Engineer: The target is cytochrome B562 from Pasteurellaceae: MTFSKSWKTGLFAVLAIAALSSGAATANLKDEMRTIASNATTALKTDSAPTFVAALQNLSNAAEQAKQFLPYSLHDQAKDSAAVLDYQSGLQQLIDVSAESITLAEQGDLAQAKKHAEKLIELRDAFHKKYK

The starting design is an 80-residue minibinder: NEFEEVSDKYFDKYEELAKSGKSKDEKKKETYELFDQMEEDQEKVVEENGGSEDARIQAAAYVLVNFIFVIALLIALDNQ

Where does it sit?

Analyst: On a mostly helical surface. Binder helix 3 lies along nonpolar target residues, including M33, I36, Y87, L91 and F127. Helix 1 offers acidic side chains to target K30 and R34, and helix 2 reaches target R124 and K132. The structures are computed rather than measured, and so is each change in binding, which reflects how a model rates that mutant's interface.

Engineer: What do K19V and A72K do to the starting binder?

Analyst: Predicted affinity decreases sharply, so the start remains the running best. Originally K19 rests on target Y72 and A72 on target Y87, but the mutant cannot be placed reliably. A long, charged lysine plausibly fits badly in alanine's space, though K19V may contribute.

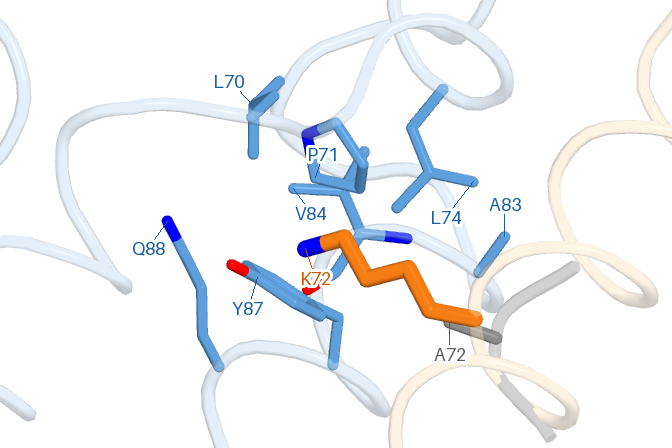
A72K is laid onto the earlier design's pose near target L74, A83 and Y87, with the old side chain gray, the new one orange and target residues blue. Throughout, dashed lines are the polar contacts of just the one model drawn; some don't hold up in repeat predictions, and the text doesn't count them.

Engineer: And F69I?

Analyst: It scores far above the start and becomes the running best. Isoleucine keeps phenylalanine's contact with target P71 and adds target L29. Binder A18 and L73 now meet target Y72 and S73 respectively, while binder I68 loses target L91. The smaller, branched side chain may let the helices settle more closely.

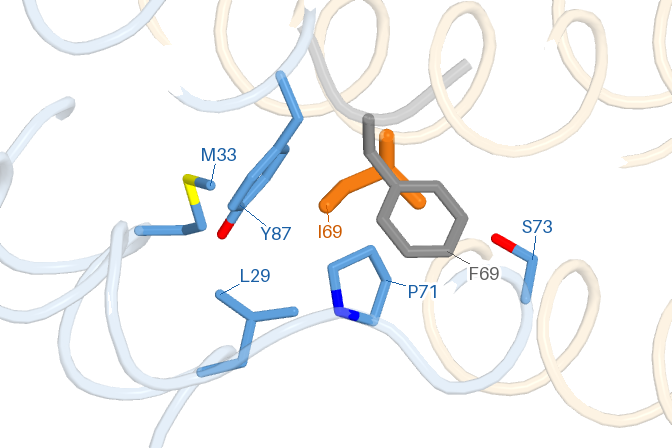
F69I is shown among target L29, M33, P71 and S73.

Engineer: How does A76M fare?

Analyst: It underperforms in silico and is dropped. Alanine touches target S73, whereas methionine reaches target L74 and Q77 instead. That exchange does not clearly explain the decline.

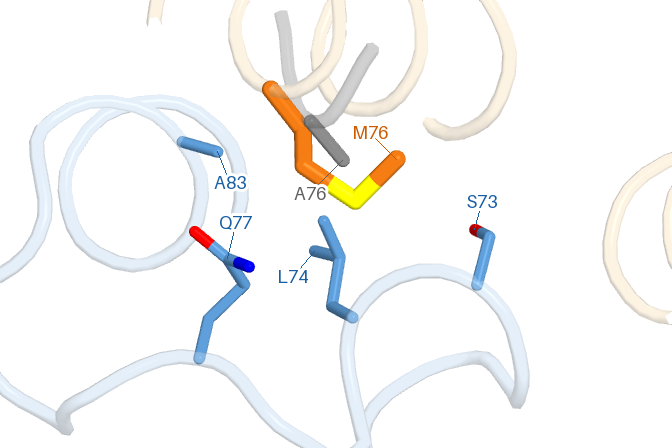
A76M appears beside target S73, L74 and Q77.

Engineer: What about F11W with K19T?

Analyst: The pair comes out behind in the prediction, so neither stays. W11 lies against target K30 and M33 as phenylalanine does, and T19 still meets target Y72. Binder I69 gains target L74, but binder A18 and V65 lose target Y72 and A37. The larger ring or the shorter threonine may disturb neighboring packing.

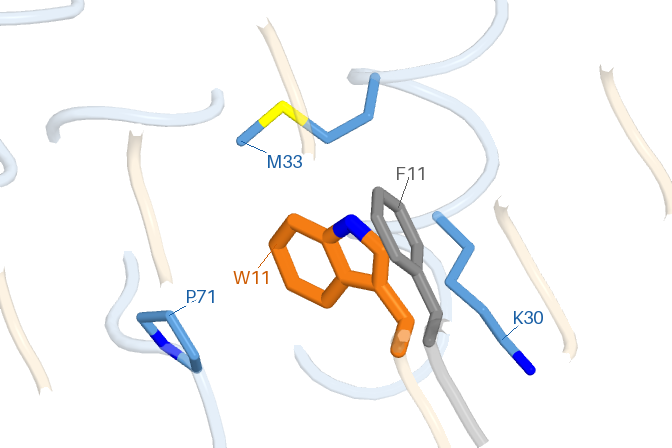
F11W is drawn with target K30, M33 and P71.

Engineer: F67Y and L73I?

Analyst: Predicted affinity increases, and both enter the running best. Tyrosine keeps the ring's packing against target R124 and F127, trades packing on H128 for L123, and hydrogen bonds to the target backbone at R124, F127 and H128. Position 73 touches target S73 either way, and binder I68 gains target L91 and L94. The new bonds may help, but the mutations share the credit.

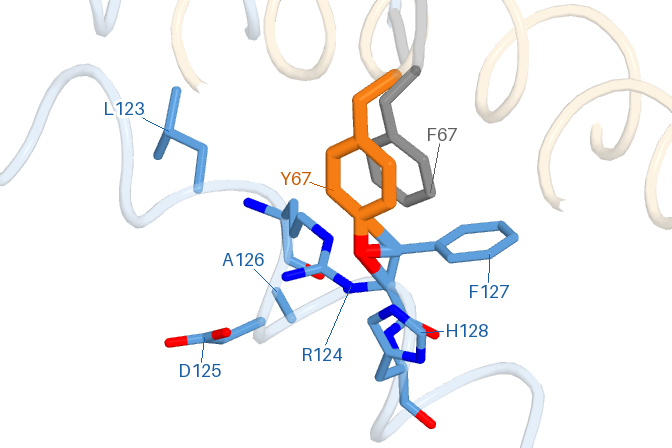
F67Y is shown along target L123, R124, F127 and H128.

Engineer: What happens with I57V?

Analyst: It scores level with the running best, which keeps I57. Valine is a carbon shorter yet still reaches target T41 and L44, so that carbon seems dispensable.

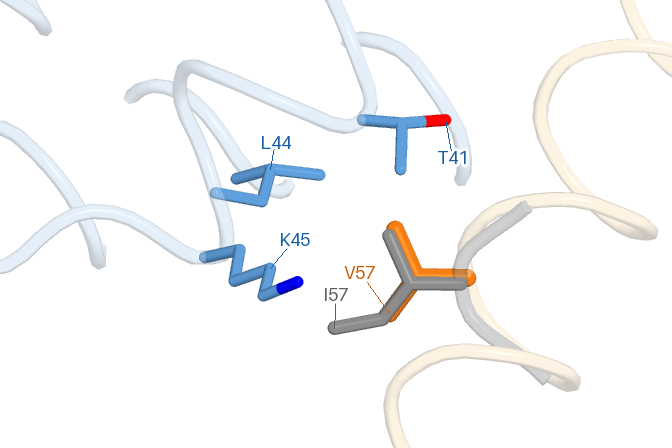
I57V appears near target T41, L44 and K45.

Engineer: And D54E with I73F?

Analyst: Predicted affinity hardly moves, and neither is kept. Glutamate adds a salt bridge to the existing contact with target K45. Phenylalanine meets target S73 as isoleucine does, while binder I68 loses target L94. An exposed salt bridge often adds little because water competes for both charges, which may apply here.

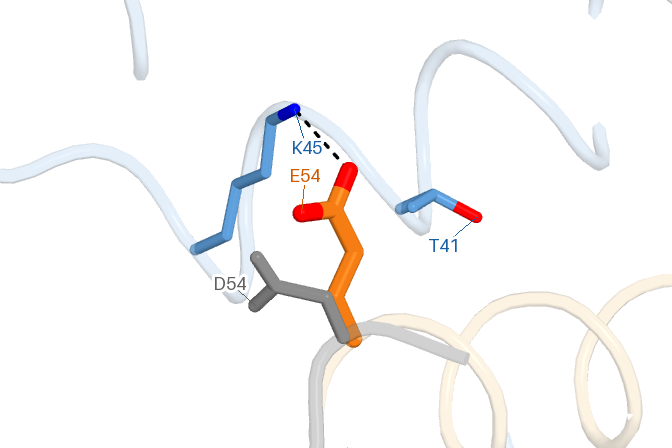
D54E is drawn beside target T41 and K45.

Engineer: How about Y14F and V65M?

Analyst: This mutant scores below the running best and is set aside. Y14 only grazes target S73, and F14 has no consistent partner. Methionine keeps valine's contact with target M33 but swaps target I36 for R34, and binder E4 loses its salt bridge to that arginine. Helix 1 contacts rearrange, which may be costly, but either mutation could be responsible.

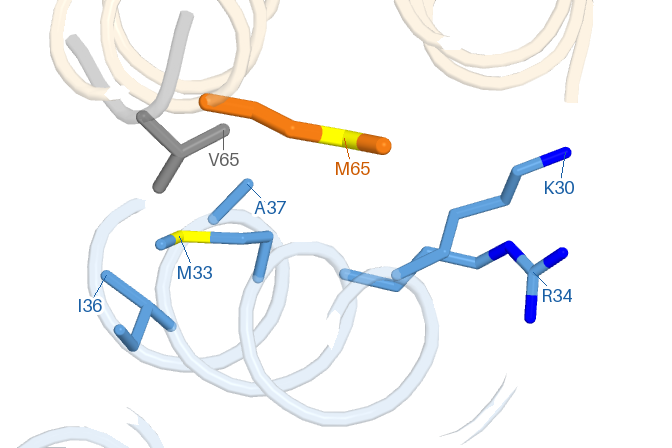
V65M is shown among target M33, R34, I36 and A37.

Engineer: What does V65F do?

Analyst: It ties in the prediction, so V65 stays. The ring retains target M33 and I36 and extends to target A66, Y87 and L91, while binder I69 loses target M33. There appears to be room for a large side chain, but touching more of the target brings no net gain.

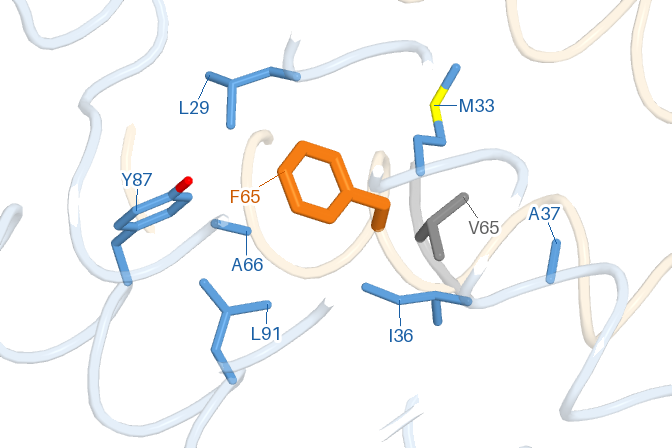
V65F appears with target M33, I36, A66, Y87 and L91.

Engineer: F35W together with Y67L?

Analyst: The pair outperforms the running best in silico, and both are carried forward. F35 touches target F127, whereas tryptophan spreads across target H128, Y131 and K132. Leucine gives up tyrosine's backbone hydrogen bonds but stays against target R124 and F127. Binder D36 gains a salt bridge to target K132, and binder E39 a hydrogen bond to target H128. The broad indole may engage helix 2 more fully while leucine makes room, though their effects are not separated.

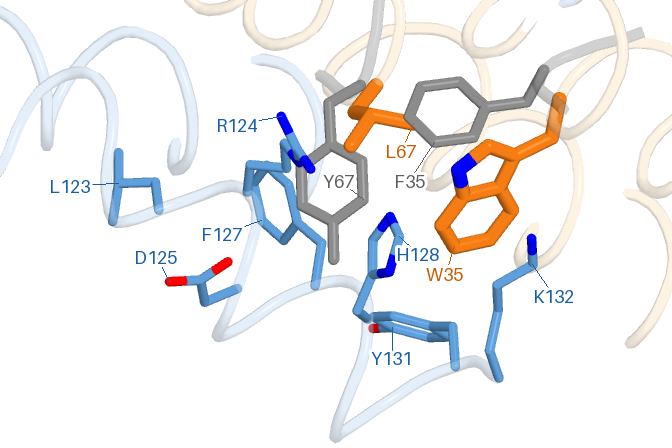
Y67L and F35W are drawn with target R124, F127, H128, Y131 and K132.

Engineer: What about E4Q and A72L?

Analyst: Predicted affinity is much lower, and the running best stands. Neutral glutamine loses the salt bridge from E4 to target R34. Alanine fits against target L74 and Y87, while leucine keeps only Y87, and the binder shifts on the target. Crowding at position 72 would also fit the A72K mutant, but neither case isolates it.

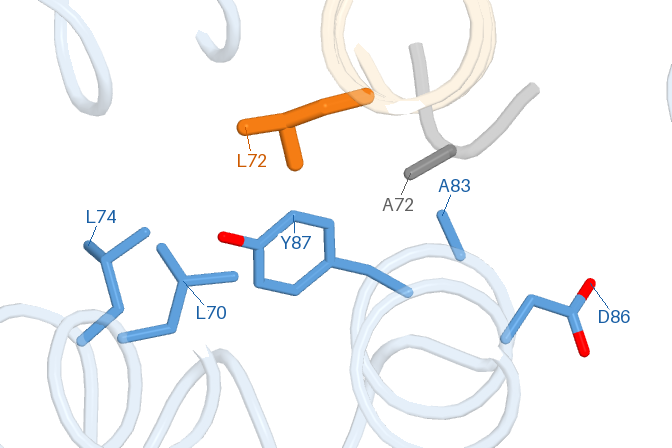
A72L is shown among target L74, A83, D86 and Y87.

Engineer: And D12E with I75F?

Analyst: The mutant performs about equally in silico and is not kept. Glutamate preserves aspartate's salt bridge to target K30. Phenylalanine still covers target A82, A83 and D86, and although it loses target Y131, binder L74 picks that residue up. Both positions keep their basic chemistry, which may explain the tie.

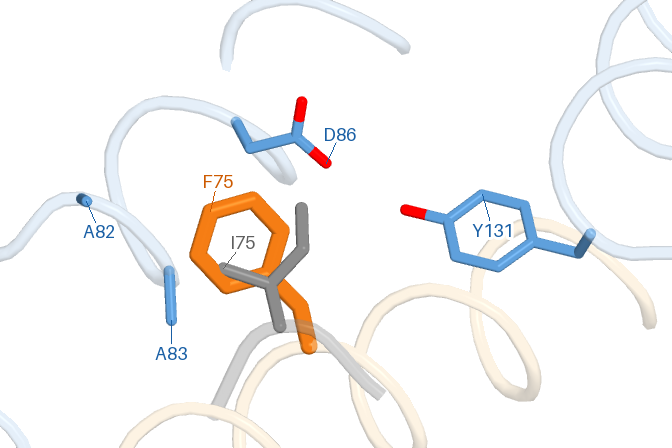
I75F appears beside target A82, A83, D86 and Y131.

Engineer: How do D54R and A76H fare?

Analyst: They come out even in the prediction, so neither is adopted. Arginine touches target T41 and K45 but cannot make aspartate's salt bridge to that lysine; binder E53 supplies one instead. Histidine keeps alanine's contact with target Q77, hydrogen bonds to it and reaches target L74. Size alone therefore seems a poor explanation for the A76M result.

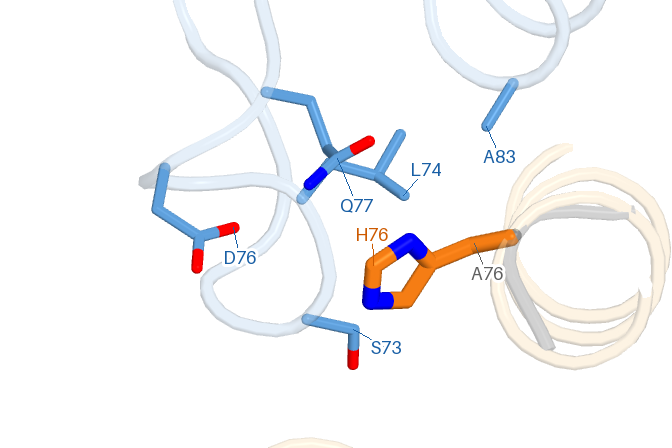
A76H is drawn with target S73, L74 and Q77.

Engineer: A76S?

Analyst: Predicted affinity is essentially unchanged, and alanine stays. Both side chains rest on target Q77, and the added hydroxyl finds no new partner on the target.

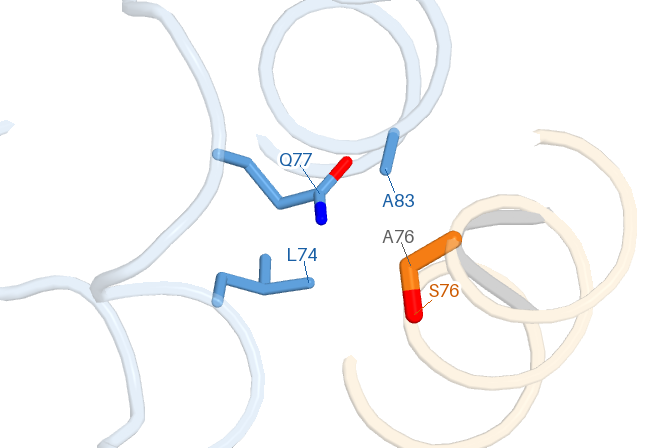
A76S is shown near target L74, Q77 and A83.

Engineer: What happens with I57D?

Analyst: It scores alongside the running best without replacing it. Isoleucine sits against target T41 and L44, while aspartate merely brushes them and target I121. This patch of nonpolar packing apparently contributes little.

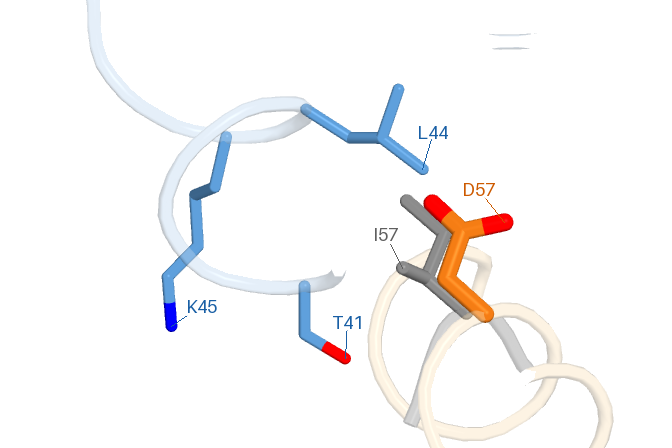
I57D appears with target T41, L44 and K45.

Engineer: And D8E with F11V?

Analyst: Predicted affinity holds steady, and neither is retained. Glutamate keeps aspartate's contact with target K30 and its salt bridge to target R34. Valine still meets target K30 but loses the ring's reach to target M33, while binder I69 gains target L29. An aromatic ring at position 11 seems optional in this pairing.

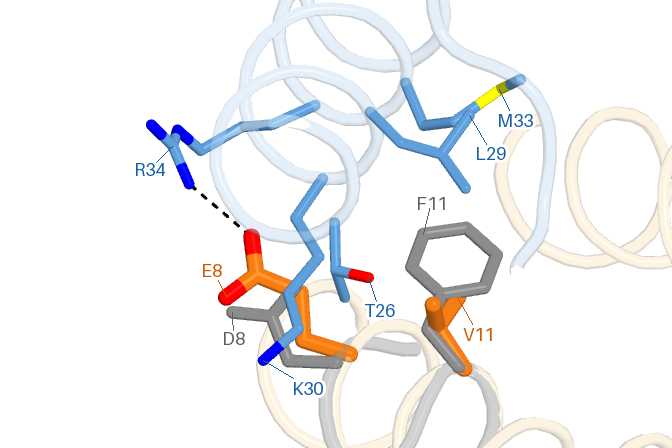
D8E and F11V are drawn beside target L29, K30, M33 and R34.

Engineer: What about W35F and Q58K?

Analyst: This mutant underperforms in silico and is dropped. Phenylalanine returns to target F127, giving up tryptophan's contacts with target H128, Y131 and K132, and binder I68 loses target F127. Lysine touches target T41 just as glutamine does. That points toward the loss of tryptophan, although the new charge could also matter.

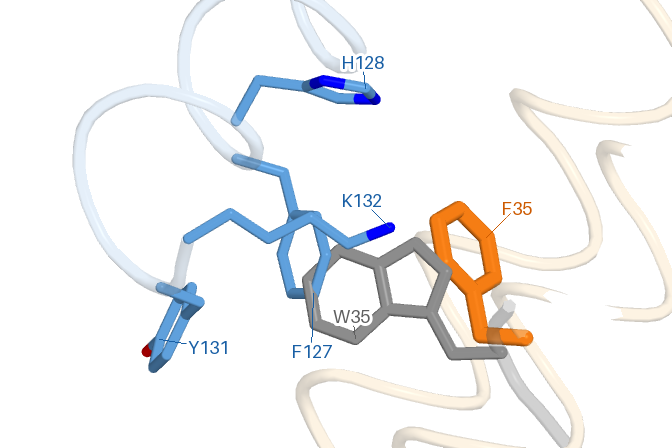
W35F is shown among target F127, H128, Y131 and K132.

Engineer: Which design is best overall?

Analyst: The one carrying F35W, F67L, F69I and L73I relative to the start. Its predicted affinity is far higher, and its interface is modelled with confidence. Its sequence is: NEFEEVSDKYFDKYEELAKSGKSKDEKKKETYELWDQMEEDQEKVVEENGGSEDARIQAAAYVLVNLIIVIAILIALDNQ

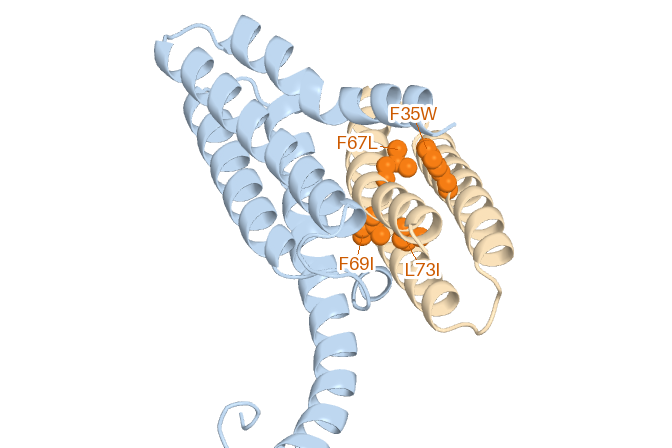
The whole final complex is shown with the target pale blue, the binder pale orange and the side chains that differ from the start as orange spheres.

Engineer: So what does this target want from a binder?

Analyst: The predictions favor a nonpolar face on helix 3, with binder L64, V65, L67, I68, I69 and I71 covering the surface around target M33, Y87, L91 and F127. The clearest preference is isoleucine over phenylalanine at position 69, beside target P71. From paired mutations, they also favor tryptophan at 35 with leucine at 67, against the target stretch from R124 to K132. The best design keeps acidic residues at 4, 8 and 12 facing target K30 and R34, and either aspartate or glutamate appears to serve at 8 and 12.

Alanine is the safest choice at binder position 72, next to target Y87, since both mutants with a larger residue there fall far behind in the prediction, each with a second mutation. The predictions also disfavor methionine at 76 and the pairs F11W with K19T, Y14F with V65M, and W35F with Q58K. Binder positions 54 and 57 look tolerant even of charge changes, and phenylalanine at 65, 73 or 75 is accepted without a predicted benefit.